The target was a bacterial protein containing a putative catalytic core domain of the NTP pyrophosphohydrolase MazG, with the sequence: MKKFDSNYKLLEDMYRDGYFPNFLVDKVKNLVQEVITLLETGERDLENIQRKFDEMTLAINDLEEEFEENDSELETAARESIGETVAYILEWFDIDIDVETAISEREW

The starting design was a 94-residue minibinder, with the sequence: SELAEGLRAALEAKDESQGMNAFVPRVLKRARRFKDSPEGREKVAQVPELKALYIEILRLRKQLKKNPGDEEIQRRLREALREFVRLFDEVEAN

Co-folded model of the target and the binder:
């Protein structure tokens, strides 16, 4: 079973940008971590992996209200940071799903 | 307007709750696109009711997804969407 890169900082650009409250970026990170955890178990069925990314993405959609309530927004910088993180995960585990497909359920 | 026509279609859907749930992302995308310019951001900033409605719509949509048959949530979301679209069209036109 392959472990994820312990040196990779998930969502680093969102954490560094004061526009995004850290406690909300933590919630996004935890959702991303759930996908990483699945992949670390050795899961390689593309349909199961896509389903897990859908769960992650739909849960991130539901955070939009909390970002807005805290004078923030899931916008282009957030999308790029999440997409970059997902792309790294897909490459690390050698998963044959492109980023756009992986997060196709996004509303951000 | 396209938002007004889209809202009418959502409210006339066989399943109104699902119609409204499907429509909200179009509102979010249109509002974000409008705020991409300094002029759009300034116009939206001059009407604080738009932000309040935007947040209320997000909150009610989340509640409606948990309770799709709740008539009070449906009514509140319908009215918030109507007011947002009306006010947003006015802001966009002026």
């Amino acid at each position: 079973m392959k472990k994820f890169d312990s040196n990779y900082k998930l969502l680093e650009d969102m954490y560094r940008d004061g526009y995004f409250p850290n406690f909300l970026v933590d919630k996004v990170k935890n959702l991303v971590q759930e996908v990483i955890t699945l992949l670390e178990t050795g899961e390689r069925d593309l349909e199961n992996i896509q389903r897990k990314f859908d769960e992650m993405t739909l849960a991130i959609n539901d955070l939009e209200e909390e970002f807005e309530e805290n004078d923030s927004e899931l916008e282009t910088a957030a999308r790029e940071s999440i997409g970059e993180t997902v792309a790294y995960i897909l490459e690390w585990f050698d998963i044959d799903i492109d980023v756009e497909t992986a997060i196709s359920e996004r509303e951000w | 307007s396209e938002l007004a026509e889209g809202l009418r279609a959502a409210l006339e859907a066989k399943d109104e709750s699902q119609g409204m749930n499907a429509f909200v992302p179009r509102v979010l995308k249109r509002a974000r696109r409008f705020k991409d310019s300094p002029e759009g951001r300034e116009k939206v900033a001059q009407v604080p009711e738009l932000k309040a409605l935007y947040i209320e719509i997000l909150r009610l949509r989340k509640q409606l997804k948990k309770n799709p048959g709740d008539e009070e949530i449906q009514r509140r979301l319908r009215e918030a969407l109507r007011e947002f679209v009306r006010l947003f069209d006015e802001v966009e036109a002026n």

Every structure and every binding outcome described here was predicted by computation, not measured.

The site on the target was strongly acidic. Asp62, Glu64, Glu65, Glu68 and Glu69 lay along a helix, with Asp71, Glu73 and Glu107 in loops. The binder met it with its second helix (Pro25, Arg32 and Lys35) and its fourth (Lys51, Tyr54, Ile55, Leu58, Arg59, Arg61, Lys62 and Lys65). Each variant was made from the running best, initially the starting design, and compared with it.

## Variant 1: K35L and K65L

One would expect the K35L and K65L variant to bind more weakly than the running best. The binder's Lys35, on helix 2, had formed a salt bridge with the target's Glu73, and Lys65, on helix 4, another with Asp62. Leucine could supply neither, and the variant could not be placed reliably on the target. Lost charge pairing was a plausible cause, though either swap might have been responsible.

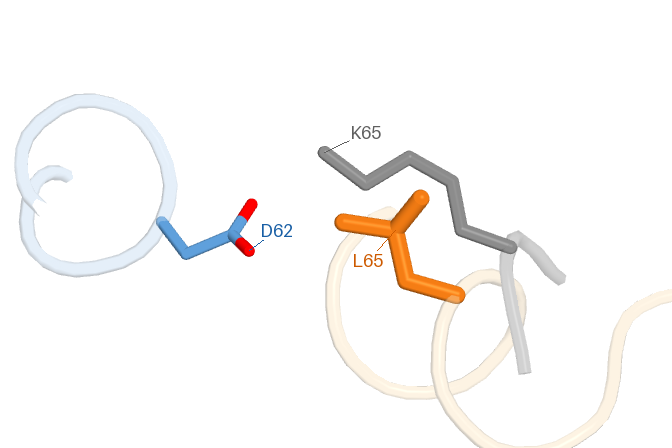
K65L near the target's Asp62, with the variant laid onto the earlier design's pose, the old side chain gray, the new one orange and the target blue. Each close-up shows one of several predicted models, with close polar atoms joined by dashes; the description keeps to bonds found in a majority of the models.

## Variant 2: L58I and K65M

The pairing of L58I with K65M was predicted to be unfavorable. The binder's Leu58, on helix 4, had rested against the target's Glu64, Glu65 and Glu68. Isoleucine branches closer to the backbone and might have fitted there less well, while methionine lacked the charge that paired Lys65 with Asp62. No dependable binding mode emerged.

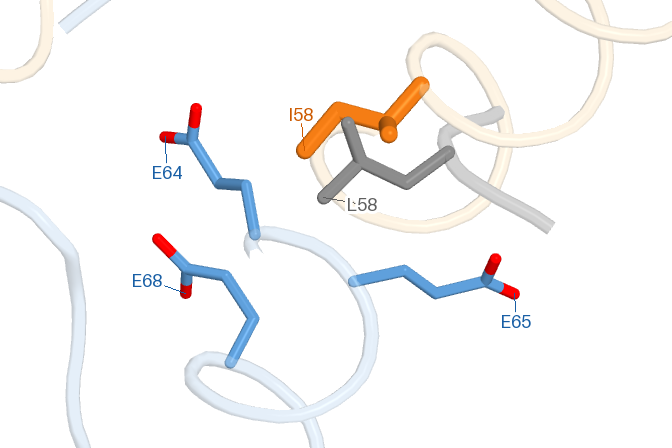
L58I beside the target's Glu64, Glu65 and Glu68.

## Variant 3: R59Y

With R59Y, modelled binding was weaker than that of the running best. The binder's Arg59, on helix 4, had lain along the target's Glu65 and formed salt bridges with both Glu65 and Glu69. Tyrosine offered bulk and a hydroxyl but no positive charge, which probably accounted for the loss. The variant's position on the target was uncertain.

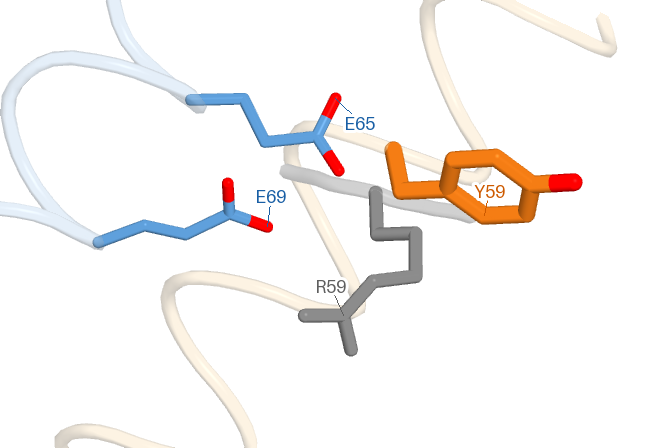
R59Y beside the target's Glu65 and Glu69.

## Variant 4: K62E

For K62E, the prediction was that binding deteriorated. The swap replaced the binder lysine that had paired with the target's Glu65, putting a carboxylate on the face of helix 4 that met the acidic patch. Attraction presumably gave way to repulsion, and no convincing complex was obtained.

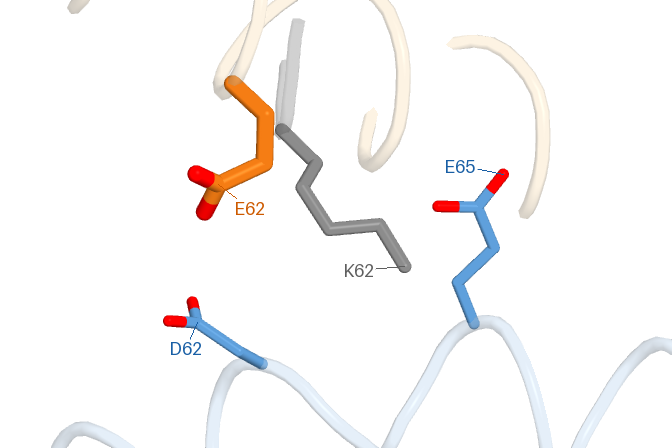
K62E beside the target's Asp62 and Glu65.

## Variant 5: P25K and I55A

The predicted effect of P25K with I55A was weaker binding. The binder's Pro25, on helix 2, had touched the target's Glu107, and Ile55, on helix 4, had nestled against Glu68 and Glu69. Alanine offered much less surface for packing, and the added lysine evidently did not make the pair a gain. With the binding mode unresolved, neither swap could be judged alone.

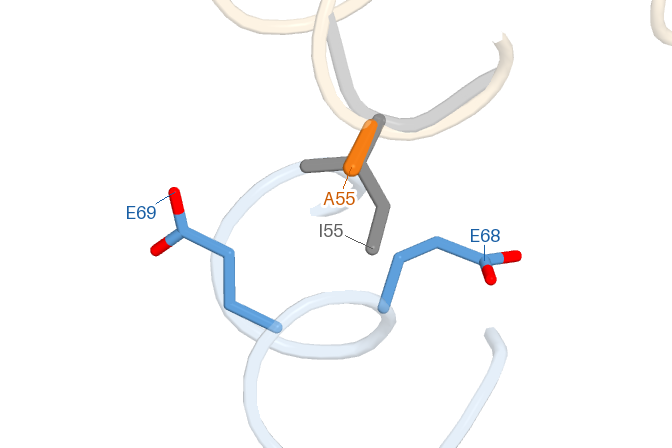
I55A near the target's Glu68 and Glu69, with the variant laid onto the earlier design's pose.

## Variant 6: L58E

The L58E variant was expected to hold the target less tightly than the running best, and it found no well-defined placement. Glutamate put a charge where the binder's leucine had lain against the target's Glu64, Glu65 and Glu68. Even acidic side chains have nonpolar methylene stems, and the loss of a snug fit against these was a reasonable explanation, perhaps compounded by repulsion.

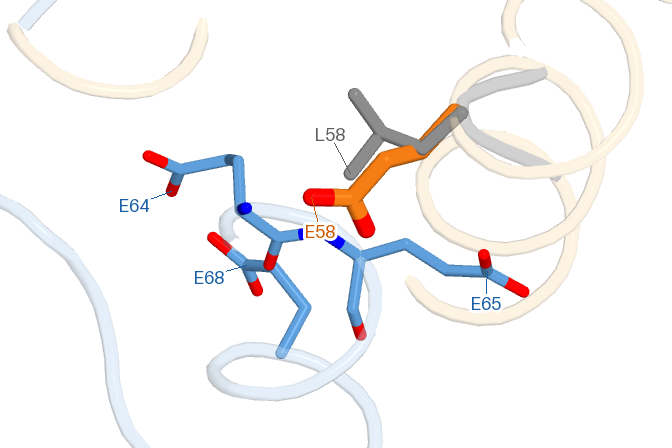
L58E near the target's Glu64, Glu65 and Glu68, with the variant laid onto the earlier design's pose.

## Variant 7: K35I and K51D

Together, K35I and K51D were computed to be unfavorable. Isoleucine could not reproduce the salt bridge from the binder's Lys35 to the target's Glu73. Aspartate reversed the charge of Lys51, on helix 4, which had paired with Asp71. Either change could have loosened the hold on this acidic loop, and the modelled arrangement was unreliable.

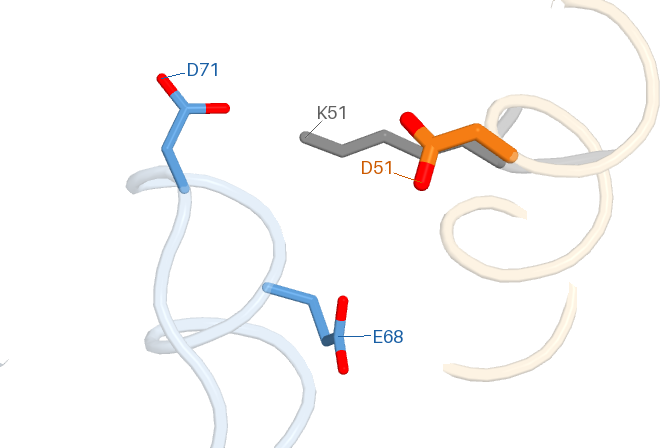
K51D near the target's Glu68 and Asp71, with the variant laid onto the earlier design's pose.

## Variant 8: Y54K

In the Y54K variant, predicted binding was stronger than that of the running best. The binder's Tyr54, on helix 4, had simply leaned on the target's Glu68. Lysine kept that contact and added salt bridges to Glu64, Glu68 and Glu73, so a flexible, positive side chain appeared to suit this cluster of carboxylates. Elsewhere, the binder's Lys62 gained a hydrogen bond to the backbone of the target's Asp62, while Leu58 lost touch with Glu68. The swap was carried forward.

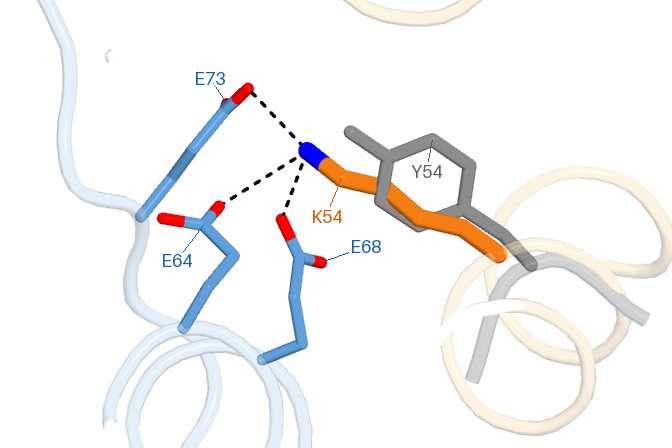
Y54K among the target's Glu64, Glu68 and Glu73.

## Variant 9: A31V and R61H

For A31V with R61H, the prediction was that binding improved greatly. Position 31, on the binder's helix 2, made no lasting target contact as alanine or valine. On helix 4, Arg61 had formed a salt bridge with the target's Glu107, whereas His61 hydrogen-bonded to that residue and lay against it. Lys54 lost its bridge to Glu64. The compact ring may have fitted better, or valine may have steadied the binder, but their shares could not be separated. Both swaps were kept.

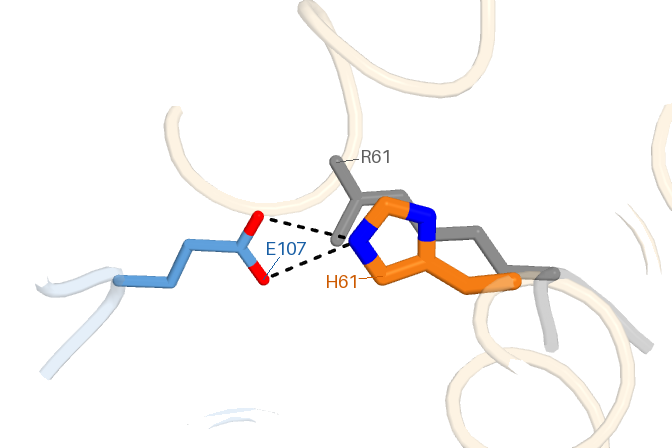
R61H beside the target's Glu107.

## Variant 10: K35P and L58V

The expected effect of K35P with L58V was much weaker binding. Proline removed the binder's salt bridge to the target's Glu73 and, lacking a backbone NH, risked distorting helix 2. Valine shortened the side chain that had reached Glu64 and Glu65. Either could explain why the variant did not settle into a credible complex.

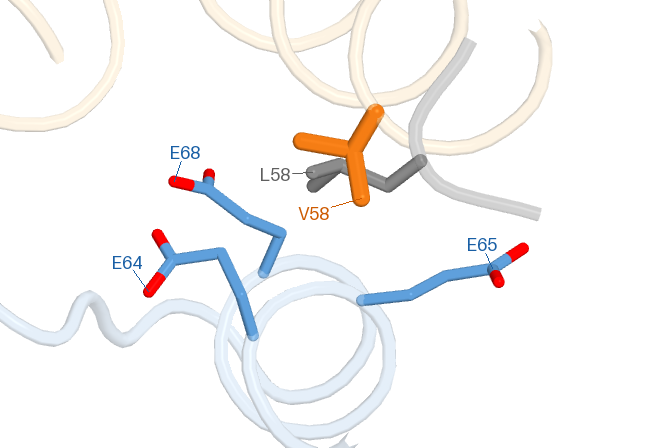
L58V beside the target's Glu64, Glu65 and Glu68.

## Variant 11: K51R and L58H

One would expect the K51R and L58H variant to bind far more weakly than the running best. Arginine preserved the charge with which the binder's Lys51 had engaged the target's Asp71, while histidine put a polar ring where Leu58 had met Glu64 and Glu65. The second was the more drastic chemical change, but the variant's placement was too uncertain to show which mattered.

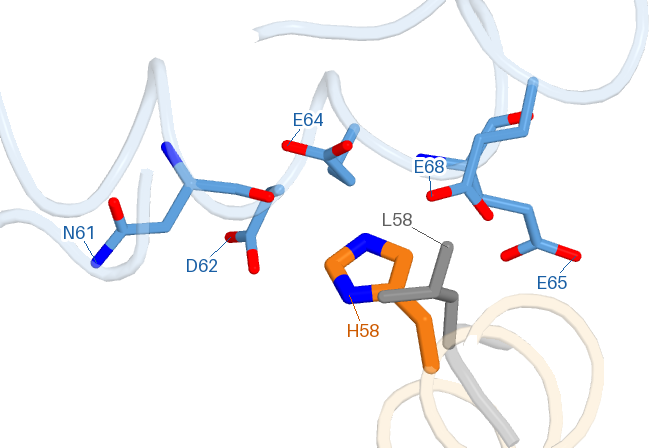
L58H among the target's Asn61, Asp62, Glu64, Glu65 and Glu68.

## Variant 12: L3A and D36E

The combination of L3A and D36E was predicted to be favorable. Neither binder position, on helices 1 and 2 respectively, touched the target consistently before or after. The binder's Lys65, however, gained a salt bridge to the target's Glu107 alongside that to Asp62. A small adjustment of the fold or its seating was possible, but the contacts did not reveal how the swaps helped. Both were carried forward.

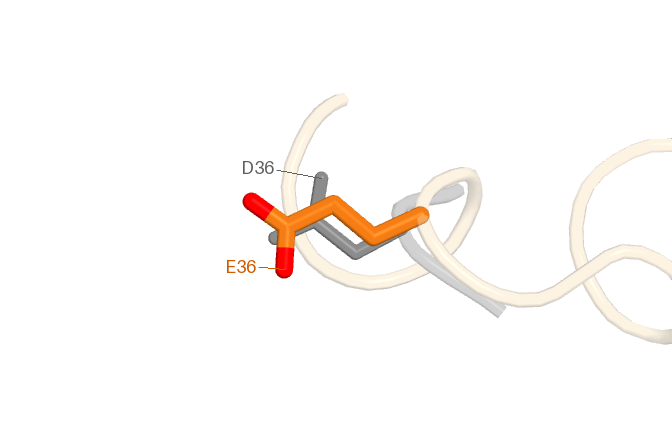
D36E, with no target residue close enough to be drawn.

## Variant 13: L58K

With L58K, modelled binding was far weaker than that of the running best, and no trustworthy pose was found. The binder's Leu58 had rested on the target's Glu64 and Glu65, so lysine offered a complementary charge. Yet lysine and glutamate had now each done worse as single swaps. This suggested that the position depended on leucine's nonpolar shape more than on charge pairing.

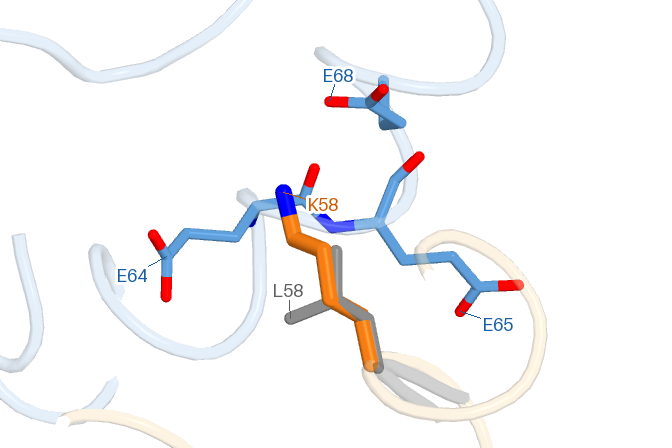
L58K near the target's Glu64, Glu65 and Glu68, with the variant laid onto the earlier design's pose.

## Variant 14: I55M and L58M

For I55M with L58M, the prediction was that binding deteriorated sharply. These binder residues, a turn apart on helix 4, had covered the target's Glu68 and Glu69 and its Glu64 and Glu65, respectively. Methionine kept both nonpolar but made them unbranched and more flexible. The complex became ill-defined, hinting that shape mattered at one or both positions.

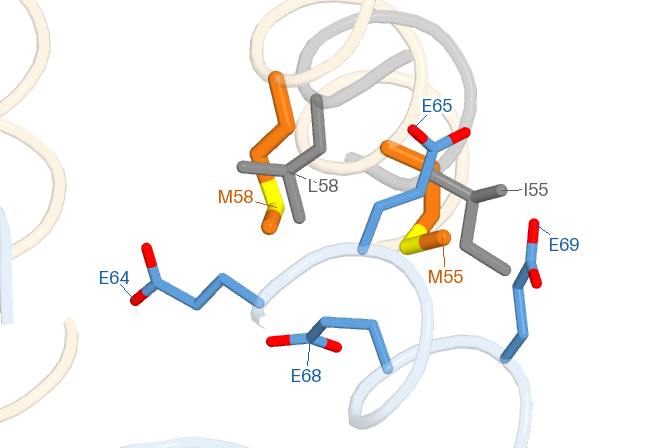
I55M and L58M along the target's Glu64, Glu65, Glu68 and Glu69.

## Variant 15: R59L

The computed effect of R59L was much weaker binding. Leucine still lay against the target's Glu65, but the salt bridges from the binder's Arg59 to Glu65 and Glu69 were gone. A new bridge from the binder's Arg32 to Glu64 did not compensate. Taken with R59Y, this implied that position 59 needed charge as well as packing.

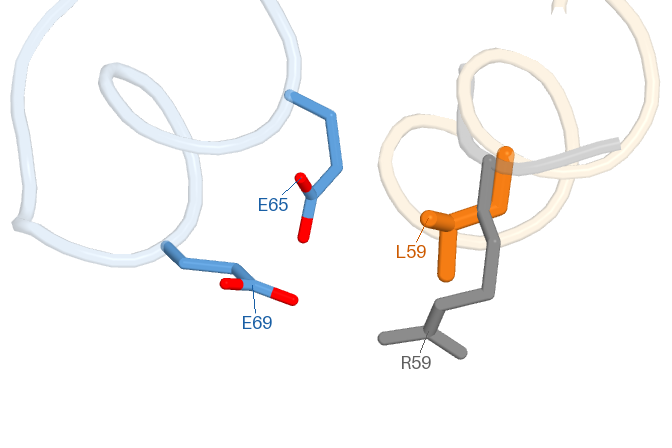
R59L beside the target's Glu65 and Glu69.

## Variant 16: H61Y and K62R

The H61Y and K62R variant was expected to bind much less tightly than the running best. The binder's Tyr61 kept both the hydrogen bond and the close contact with the target's Glu107. Arg62 still touched Asp62 and paired with Glu65, but lost lysine's hydrogen bond to the Asp62 backbone. The binder's Lys65 also lost its bridge to Glu107, while Arg32 gained a hydrogen bond to that residue's backbone. The larger side chains may have disturbed the fit, though the contact changes seemed modest for so large a decline.

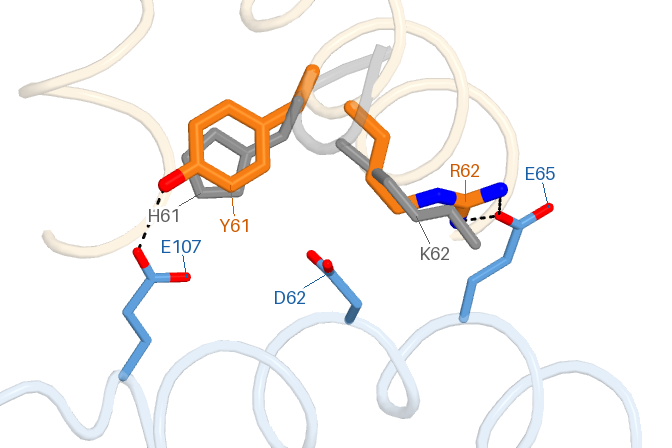
H61Y and K62R beside the target's Asp62, Glu65 and Glu107.

## Variant 17: K35E and K65N

Together, K35E and K65N were computed to be unfavorable. The binder's Glu35 brought a like charge close to the target's Glu73, its former partner. The shorter, neutral Asn65 gave up the bridges to Asp62 and Glu107 and made no persistent contact. The binder's Arg32 took up a salt bridge with Glu73 but left Trp108. Repulsion and lost pairing may both have contributed.

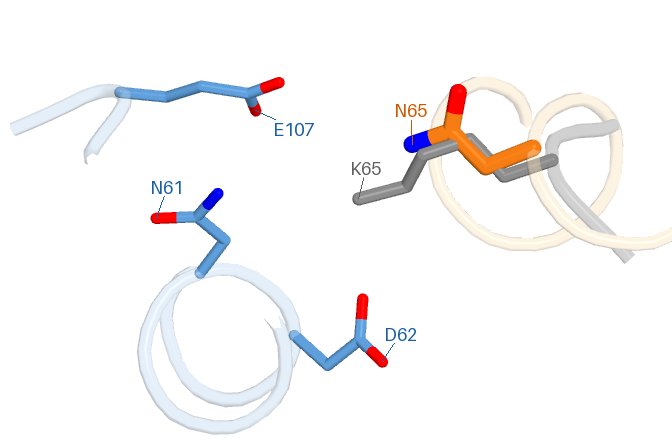
K65N near the target's Asn61, Asp62 and Glu107.

## Variant 18: H61R and K62R

With H61R and K62R, predicted binding was far weaker than that of the running best. The binder's Arg61 traded histidine's hydrogen bond and packing for a salt bridge to the target's Glu107. Arg62 kept the bridge to Glu65 but lost its hold on Asp62. Elsewhere in the binder, Lys54 regained Glu64 and Arg32 hydrogen-bonded to the Glu107 backbone, but Arg32 lost Trp108 and Lys65 lost Glu107. Both variants containing K62R fared poorly, which cast suspicion on that swap, although it was never tested alone.

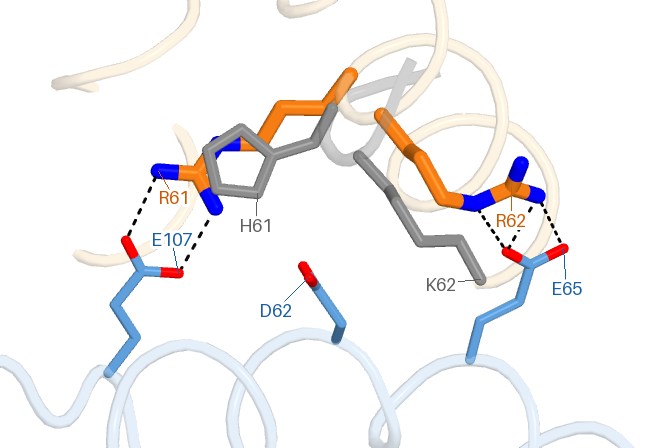
H61R and K62R beside the target's Asp62, Glu65 and Glu107.

## The design and its site

The best design overall was variant 12, carrying L3A, A31V, D36E, Y54K and R61H. It was predicted to bind far better than the starting design, with a confidently modelled interface.

Its sequence was: SEAAEGLRAALEAKDESQGMNAFVPRVLKRVRRFKESPEGREKVAQVPELKALKIEILRLHKQLKKNPGDEEIQRRLREALREFVRLFDEVEAN

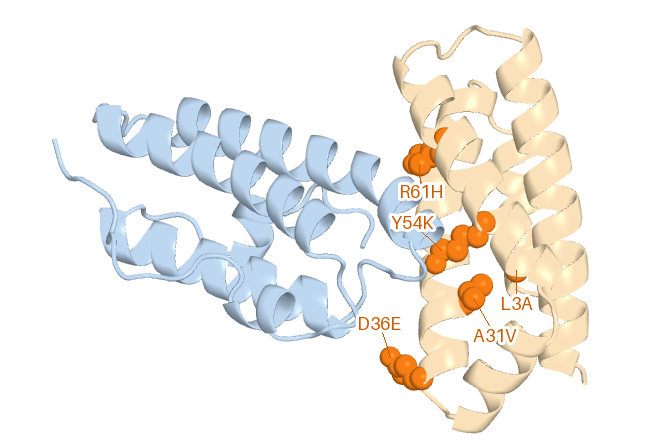
The final complex, with the target pale blue, the binder pale orange and the side chains that differ from the start as orange spheres.

The predictions favored a binder whose helix 4 presented positive side chains around a small nonpolar patch. The single swaps gave the clearest support, for Lys54 reaching the target's Glu68 and Glu73, Arg59 bridging Glu65 and Glu69, Lys62 pairing with Glu65, and Leu58 fitting against Glu64 and Glu65.

Paired swaps supported, less directly, keeping the binder's Ile55 against Glu68 and Glu69, and lysines at 35, 51 and 65 for Glu73, for Asp71, and for Asp62 and Glu107, respectively. Near the target's Glu107, the favored design had a compact, hydrogen-bonding His61 and retained Pro25. The binder's Arg32, never swapped, lay against Glu73, Glu75 and Trp108 despite the like charge of the target's nearby Arg79.

The predictions disfavored neutralizing or reversing the salt-bridging residues, reshaping the Ile55 and Leu58 patch, and placing larger side chains at 61 and 62 together. Even on so acidic a target, added positive charge was favored only in the right place, as at position 54, and not at position 58, a single turn away.